A helical minibinder against the ClpS adapter protein

A protein surface that mixes hydrocarbon with charge poses a double problem: a partner must cover the nonpolar groups without stranding the polar ones away from water. The site considered here, where methionines and an isoleucine lay among acidic side chains, belonged to the ATP-dependent Clp protease adapter protein ClpS from an unclassified Candidatus Pelagibacter.

Target sequence: MNNLLKLPKNIRKKKINAPKKIALYLLNDDFTSMDFVVKILIMYFNKHNHEAEKLMIKVHTYGKALCGIYSLDIGITKRNAVNKYSRDNSYPLKCISKKI

Starting binder, 77 residues: MSVEEALETARRYARRVVRKSGRGNPPRVKRLVREFIRFLFKKFANVNGLSEDELDRLVRRIARRLLREAYRELERE

Modelled complex:
Amino acid sequence: MNNLLKLPKNIRKKKINAPKKIALYLLNDDFTSMDFVVKILIMYFNKHNHEAEKLMIKVHTYGKALCGIYSLDIGITKRNAVNKYSRDNSYPLKCISKKI
Amino acid sequence: MSVEEALETARRYARRVVRKSGRGNPPRVKRLVREFIRFLFKKFANVNGLSEDELDRLVRRIARRLLREAYRELERE
Repeated sequence: MNNLLKLPKNIRKKKINAPKKIALYLLNDDFTSMDFVVKILIMYFNKHNHEAEKLMIKVHTYGKALCGIYSLDIGITKRNAVNKYSRDNSYPLKCISKKI
Repeated sequence: MSVEEALETARRYARRVVRKSGRGNPPRVKRLVREFIRFLFKKFANVNGLSEDELDRLVRRIARRLLREAYRELERE
């Protein structure tokens, strides 16, 4: 009699279904210049100039705007780079991330 | 972007800045709103034919109107 069944090993676990995508947003403040926000959108989010300007308008009028969706590793690196660059230029501009 | 769309966009921004800043109407709020209106009108609304001086007067007039509206709304709340 083989009593090997005991191990309920359908461990097809939730771990492999964890989301690996991250959404990055820029938050509006009343101190960062419009030109700097546009520059960030071009340099870090690969927007063309017109699209960057439209997105900057959304940041101003709605308080934040989605700038892109990335893999977790790329998104975290990009968020940190944007925030560091902003502080190095004496702006309080904040990039935040949100898991999807 | 039409002039009407630019004006509505500017109104939304003015309302947001005023609500965040509160009462007082500090000079910085005026500067922020004027700068945004100028940006919108130069980049997205057709203002060809205006001199810099004419554009400046228009921007100041619009900003004054939008800020007055926004402060009136704030005081009603």

All structures and binding effects described here were computed, and none was measured.

The binder presented two helices to the target. Its first helix lay against target His60, Thr61, Tyr62 and Gly63, while its second ran from target Asp30 and Phe31 across Met34, Met56 and Ile57 to Glu53. A script chose the mutations, all in the binder. Each design was built on and compared with the incumbent, the best design up to that point.

The first design was R16V+V17I+E35L+F36Y. Binder Arg16 had rested on target Gly63, and Phe36 on target Ile57, His60 and Thr61; Val17 and Glu35 had only grazed target Asp30 and Met34, respectively. The calculation strongly disfavored the design and yielded no reliable complex. A hydroxyl added to the enclosed Phe36 ring may have been hard to accommodate, but no mutation could be blamed individually.

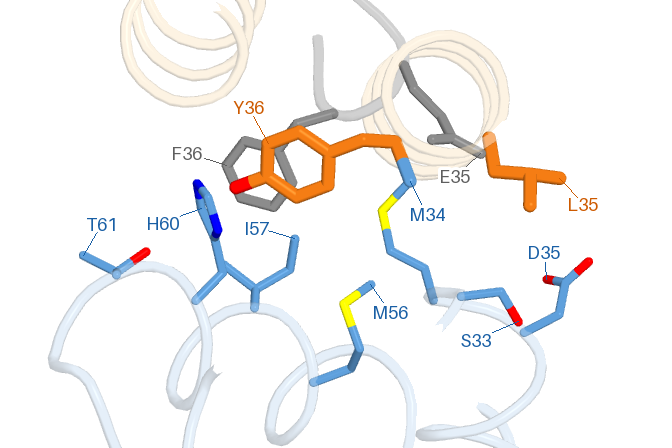
F36Y and E35L near target Met34, Ile57, His60 and Thr61, with old side chains gray, new ones orange and target residues blue. Only one of the repeated predictions is pictured each time, with dashes for its possible hydrogen bonds; the description keeps to bonds found in a majority of the models.

L32H replaced a binder leucine that lay against target Asp30. Computed binding went down. The histidine kept the contact and added a hydrogen bond to the Asp30 backbone, which perhaps failed to repay the cost of taking a polar ring out of water.

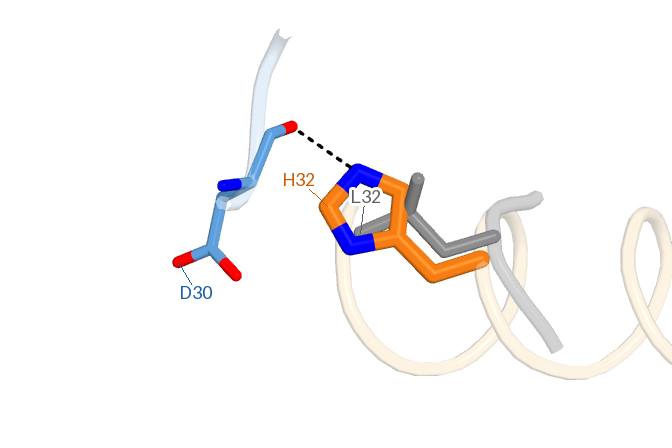
L32H beside target Asp30.

In Y13I+K20Q+E35Y+F36L, binder Tyr13 had touched target His60, and Phe36 the patch formed by Ile57, His60 and Thr61. Lys20 had brushed target residues 28 to 30, and Glu35 target Met34. The predicted loss was large, and the binder could not be placed with confidence. Exchanging two aromatic rings for smaller aliphatic groups plausibly left His60 poorly covered.

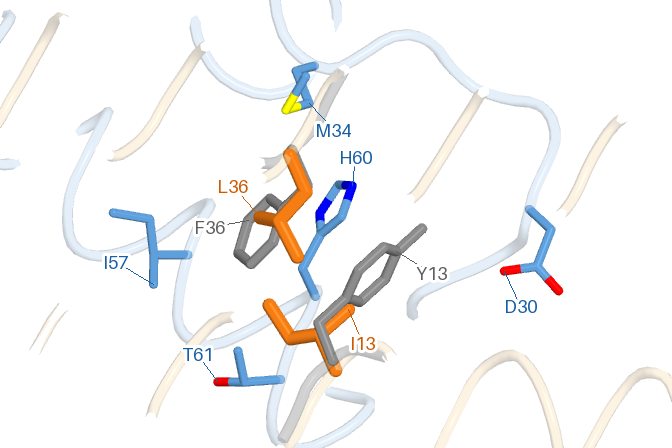
F36L and Y13I laid onto the incumbent's pose, near target Ile57, His60 and Thr61.

Y13R+R28M+E35D+F39N altered the binder residues next to target His60, Phe31 and Met34, along with Phe39, which had spanned target Met34, Glu53, Met56 and Ile57. This design was predicted to bind far more weakly. No dependable pose emerged, although a small amide seemed a poor substitute for a ring among methionines.

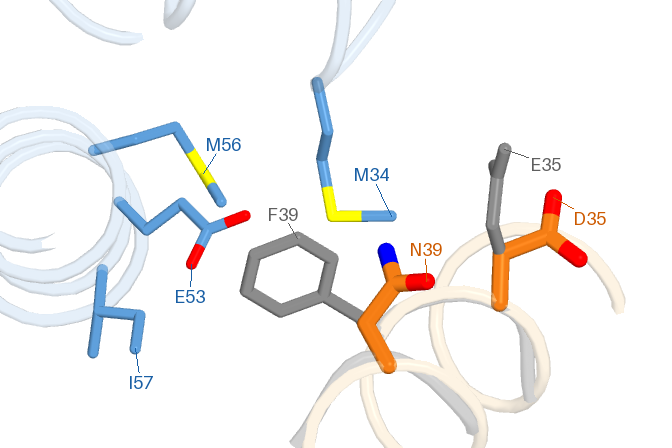
F39N and E35D laid onto the incumbent's pose, near target Met34, Glu53, Met56 and Ile57.

F39V changed only the binder ring lying among target Met34, Glu53, Met56 and Ile57. Computed binding fell sharply, and the docking became uncertain. Since valine is also nonpolar, hydrophobicity alone appeared insufficient: the position probably needed a side chain with enough reach and breadth to fill the space.

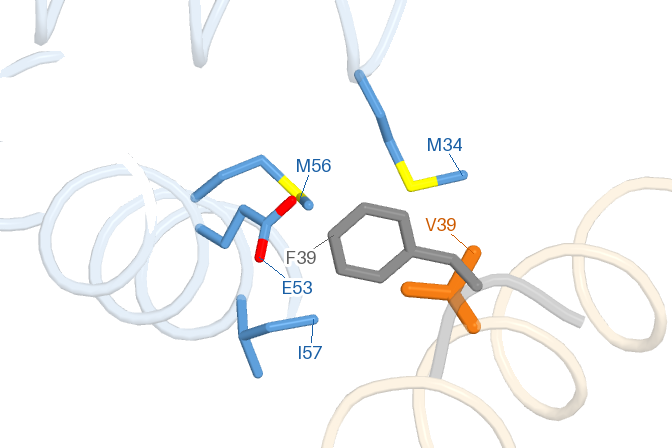
F39V with target Met34, Glu53, Met56 and Ile57.

L32A shortened the binder leucine adjoining target Asp30. The result was a predicted loss. Alanine made no lasting contact, and elsewhere binder Arg28 left target Phe31 and binder Phe44 left target Lys54. Together with L32H, this suggested that both the bulk and the nonpolar character of leucine were useful, even beside an acidic residue.

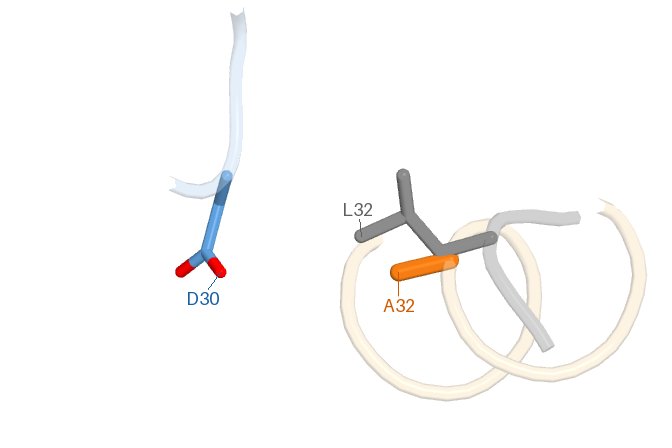
L32A beside target Asp30.

Next came R12H+Y13T+L40S+F44Y. Binder Arg12 had leaned on target Thr61 and Tyr62, Tyr13 on His60, and Leu40 on Ile57, while the loop residue Phe44 had met target His50, Glu53, Lys54 and Ile57. The design was heavily disfavored by the calculation, with no trustworthy arrangement of the chains. Stripping hydrocarbon from both helices at once was a possible cause.

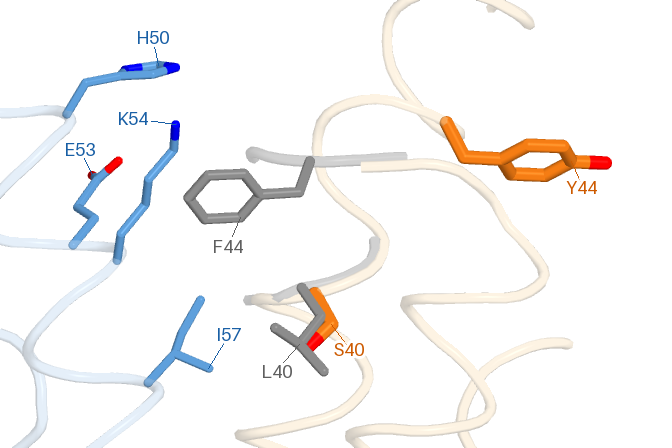
F44Y and L40S laid onto the incumbent's pose, near target His50, Glu53, Lys54 and Ile57.

T9V+R16S+R28K+F44Y involved binder Thr9, at the fringe of target Ile57 and Thr61; Arg16, on target Gly63; Arg28, on target Phe31; and Phe44, on the stretch from target His50 to Ile57. Computed binding dropped steeply. Val9 remained marginal, Ser16 lost touch with the target, and Tyr44 retained only Ile57. Lys28 formed a salt bridge with target Asp30, but binder Arg12 separated from Thr61 and Phe39 from Ile57. The new ion pair apparently could not offset such widespread loosening.

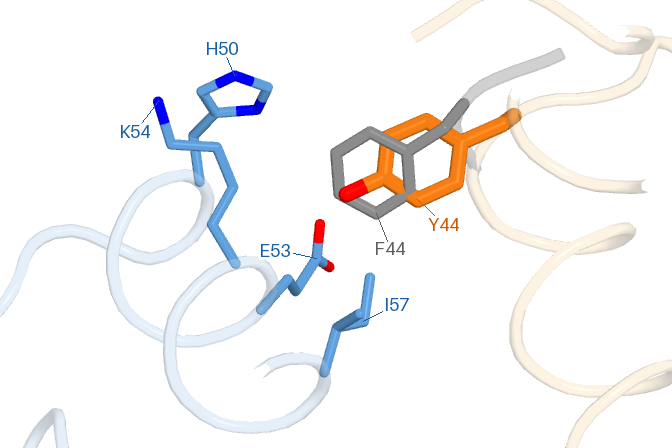
F44Y with target His50, Glu53, Lys54 and Ile57.

F44E put a carboxylate in place of the binder ring that had contacted target His50, Glu53, Lys54 and Ile57. It was predicted to bind more weakly. Glu44 found no steady partner, and binder Lys43 no longer lay against Glu53, while binder Arg28 traded target Phe31 for a salt bridge with Asp30. A negative charge near target Glu53 may have been unwelcome.

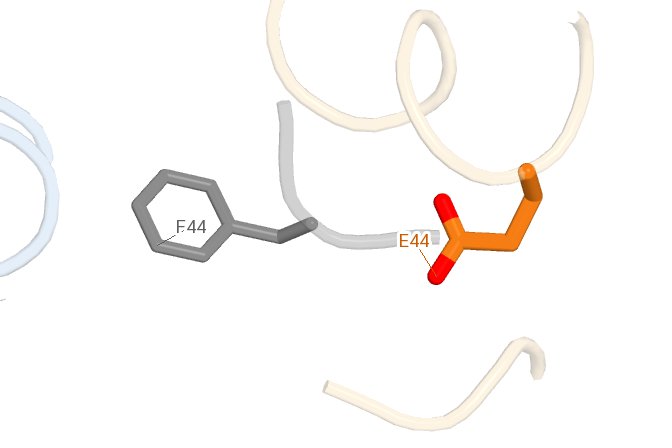
F44E, with the old binder laid onto the new pose and no target residue close enough to be drawn.

F39W enlarged the binder ring that sat against target Met34, Glu53, Met56 and Ile57. The predicted gain was large, and this design became the incumbent. Tryptophan kept those neighbors and added a hydrogen bond to target Asp35. Binder Phe36 gained target Met34 and gave up Ile57, and the contacts of Arg28 with Phe31 and of Phe44 with Lys54 lapsed. The indole probably suited the site in two ways, offering a broad face to the flexible methionines and an NH donor to the aspartate. Valine could have supplied neither.

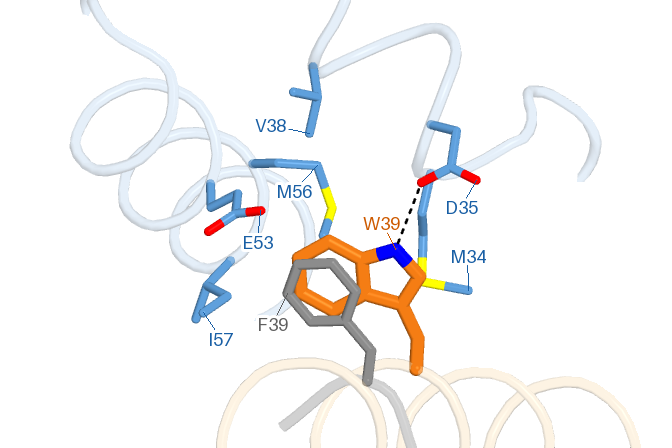
F39W among target Met34, Asp35, Val38, Glu53, Met56 and Ile57.

On the Trp39 background, S21H changed a serine in the binder's first helix that had no regular target contact. The calculation disfavored it. Yet His21 hydrogen-bonded to target Asp30, as did binder Tyr13, while Lys20 formed a salt bridge with that residue and Arg28 bonded to its backbone. The contacts did not explain the loss, and showed that a richer polar network need not improve predicted binding.

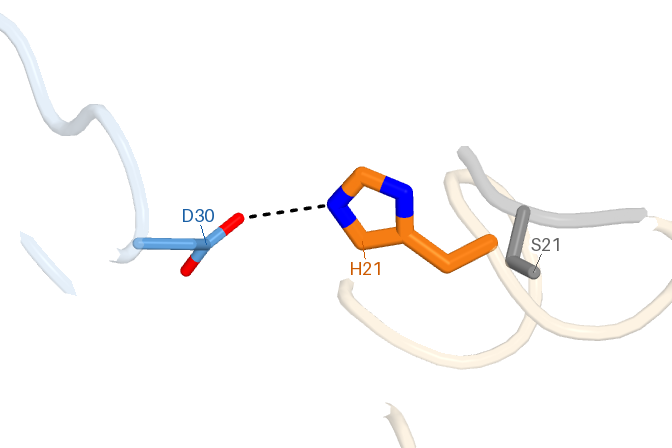
S21H beside target Asp30.

R28K exchanged one cation for another at a binder position that, in the incumbent, formed a salt bridge with target Asp30. Computed binding was essentially unchanged, and the incumbent stayed. Lysine preserved the bridge and also lay against Asp30, suggesting that either positive group could serve.

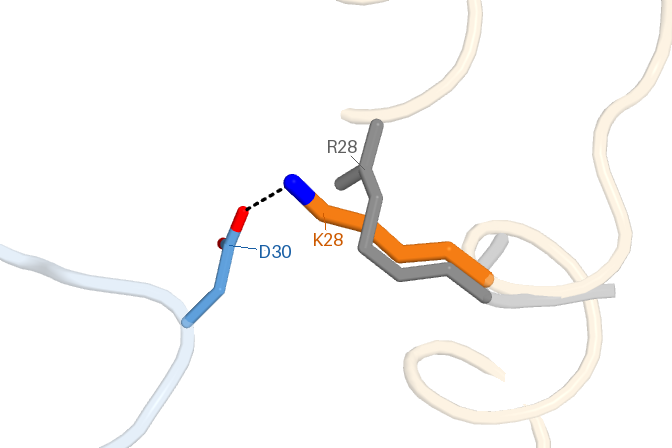
R28K beside target Asp30.

Y13M+L32M+L40F+K43M replaced the binder residues touching target His60, Asp30, Ile57 and Glu53, respectively; Lys43 had also been ion-paired with Glu53. A large predicted loss followed, without a credible model of the complex. All the new side chains were nonpolar, but they changed the shape of the binding face and deprived Glu53 of its countercharge, and either effect could have mattered.

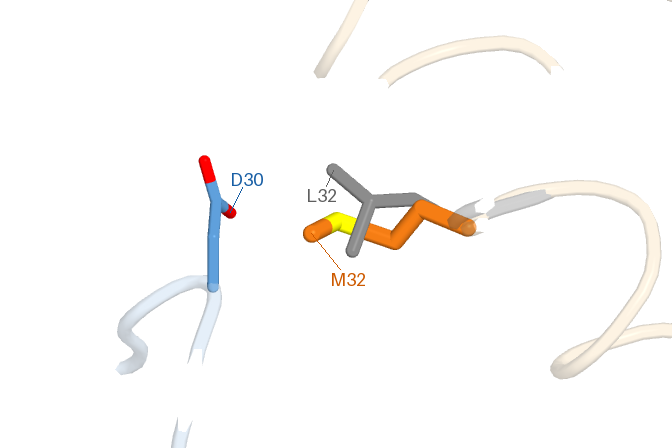
L32M laid onto the incumbent's pose, beside target Asp30.

In T9H+N25E+R28K+F44L, binder Thr9 had skimmed target Ile57 and Thr61, and the loop residue Asn25 had no stable contact. Arg28 had been paired with target Asp30, and Phe44 by then touched only Ile57. The design was predicted to bind more tightly and took over as incumbent, carrying all four mutations forward with Trp39. His9 settled against Ile57, binder Phe36 regained that residue, and Lys28 held the salt bridge; neither Glu25 nor Leu44 engaged the target steadily. Better coverage of Ile57 was a reasonable explanation, though no single mutation could be credited, and R28K alone had been neutral. Direct contact from position 44 appeared dispensable, so the earlier glutamate may have suffered more from its charge than from the missing ring.

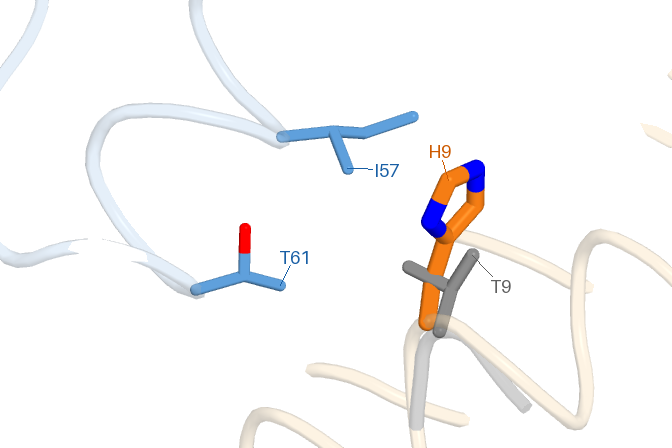
T9H near target Ile57 and Thr61.

R12Y+Y13L+L32N+W39N changed binder Arg12 and Tyr13, which covered target His60 to Tyr62, and Leu32, next to target Asp30. It also replaced Trp39, with its methionine contacts and hydrogen bond to target Asp35. Computed binding went down a long way, and no convincing pose was found. Losing the indole was a likely contributor, given the single mutations at position 39, though the other changes could have added to the cost.

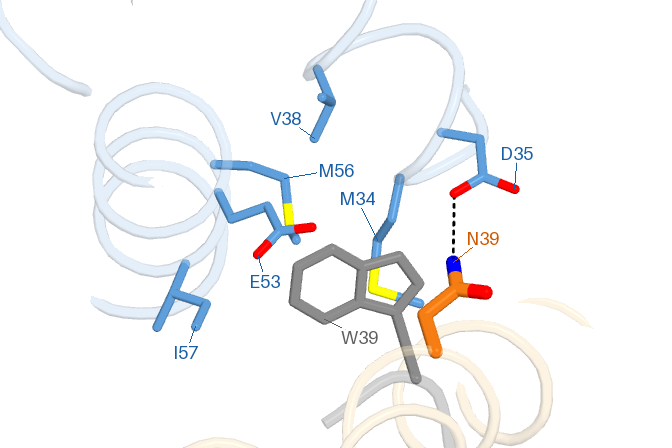
W39N laid out with target Met34, Asp35, Val38, Glu53, Met56 and Ile57.

Y13P placed proline within the binder's first helix, where tyrosine had rested on target His60. The design was predicted to bind much more weakly. Proline still touched His60 and also reached Thr61, and binder Lys43 gained a salt bridge with target Asp35, but His9 came away from Ile57 and Phe36 from Thr61. Lacking a backbone NH, proline may have distorted the helix, so the loss could not be assigned simply to removal of the ring.

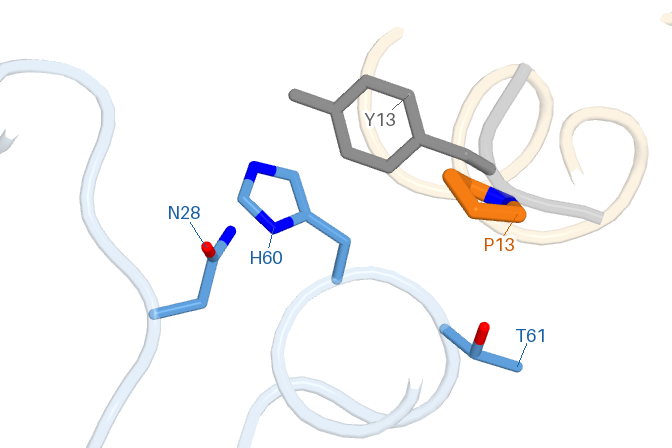
Y13P near target Asn28, His60 and Thr61.

R12L+Y13E+K28R+K30R altered binder Arg12, on target Thr61 and Tyr62; Tyr13, on target His60; Lys28, paired with target Asp30; and Lys30, which had no persistent contact. The calculation disfavored it by a wide margin. Glu13 hydrogen-bonded to His60 and Arg28 kept the salt bridge, but Leu12 and Arg30 did not hold on to the target, and binder Phe36 lost Ile57. Because arginine and lysine had seemed interchangeable at position 28, suspicion fell mainly on the reduced packing at positions 12 and 13.

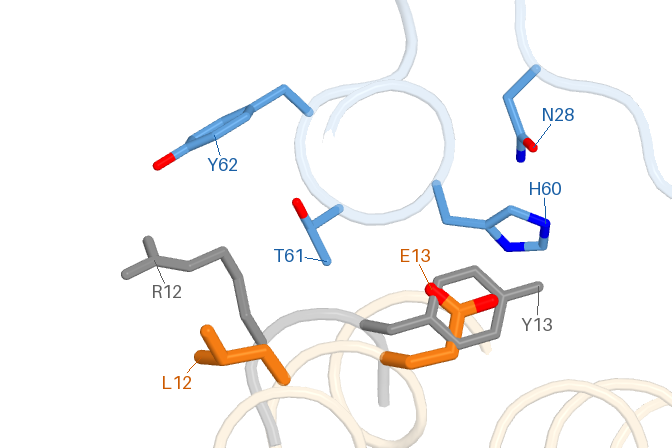
Y13E and R12L near target Asn28, His60, Thr61 and Tyr62.

The best design overall was therefore T9H+N25E+R28K+F39W+F44L, which had a confidently modelled interface and was predicted to bind far more tightly than the starting binder.

Final sequence: MSVEEALEHARRYARRVVRKSGRGEPPKVKRLVREFIRWLFKKLANVNGLSEDELDRLVRRIARRLLREAYRELERE

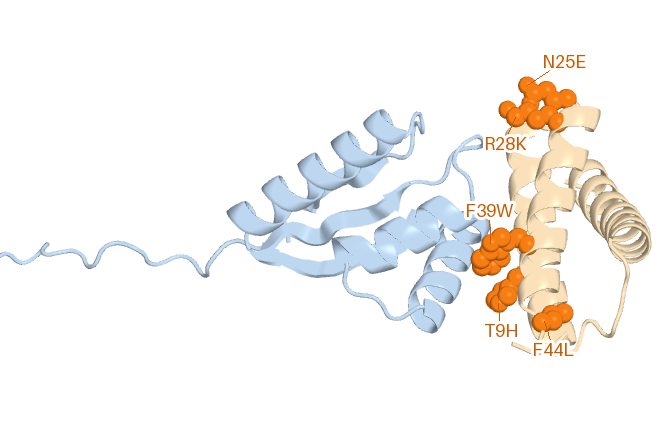
The whole final complex, with the target pale blue, the binder pale orange and side chains that differ from the start shown as orange spheres.

The predictions favored, above all, a large aromatic group at binder position 39, with tryptophan covering target Met34, Met56 and Ile57 and hydrogen-bonding to Asp35. Around it, binder Phe36 lay across target Met34, Ile57, His60 and Thr61, and Leu40 and His9 adjoined Ile57. On the first helix, Arg12 and Tyr13 covered target His60 to Tyr62, and Arg16 bonded to the His60 backbone. Every design that altered position 12, 13, 16, 36 or 40 was strongly disfavored, although only position 13 was tested alone.

At the acidic margins, the favored design offered positive charges: binder Lys43 for target Glu53, and Lys20 and Lys28 for target Asp30, with arginine about as good at position 28. Leucine was preferred to alanine or histidine at position 32. The calculations argued against a small side chain at 39, proline at 13, glutamate at 44 and histidine at 21. Added hydrogen bonds and salt bridges did not by themselves bring a predicted gain, and the largest advance came from a side chain that combined a polar bond with broad nonpolar contact.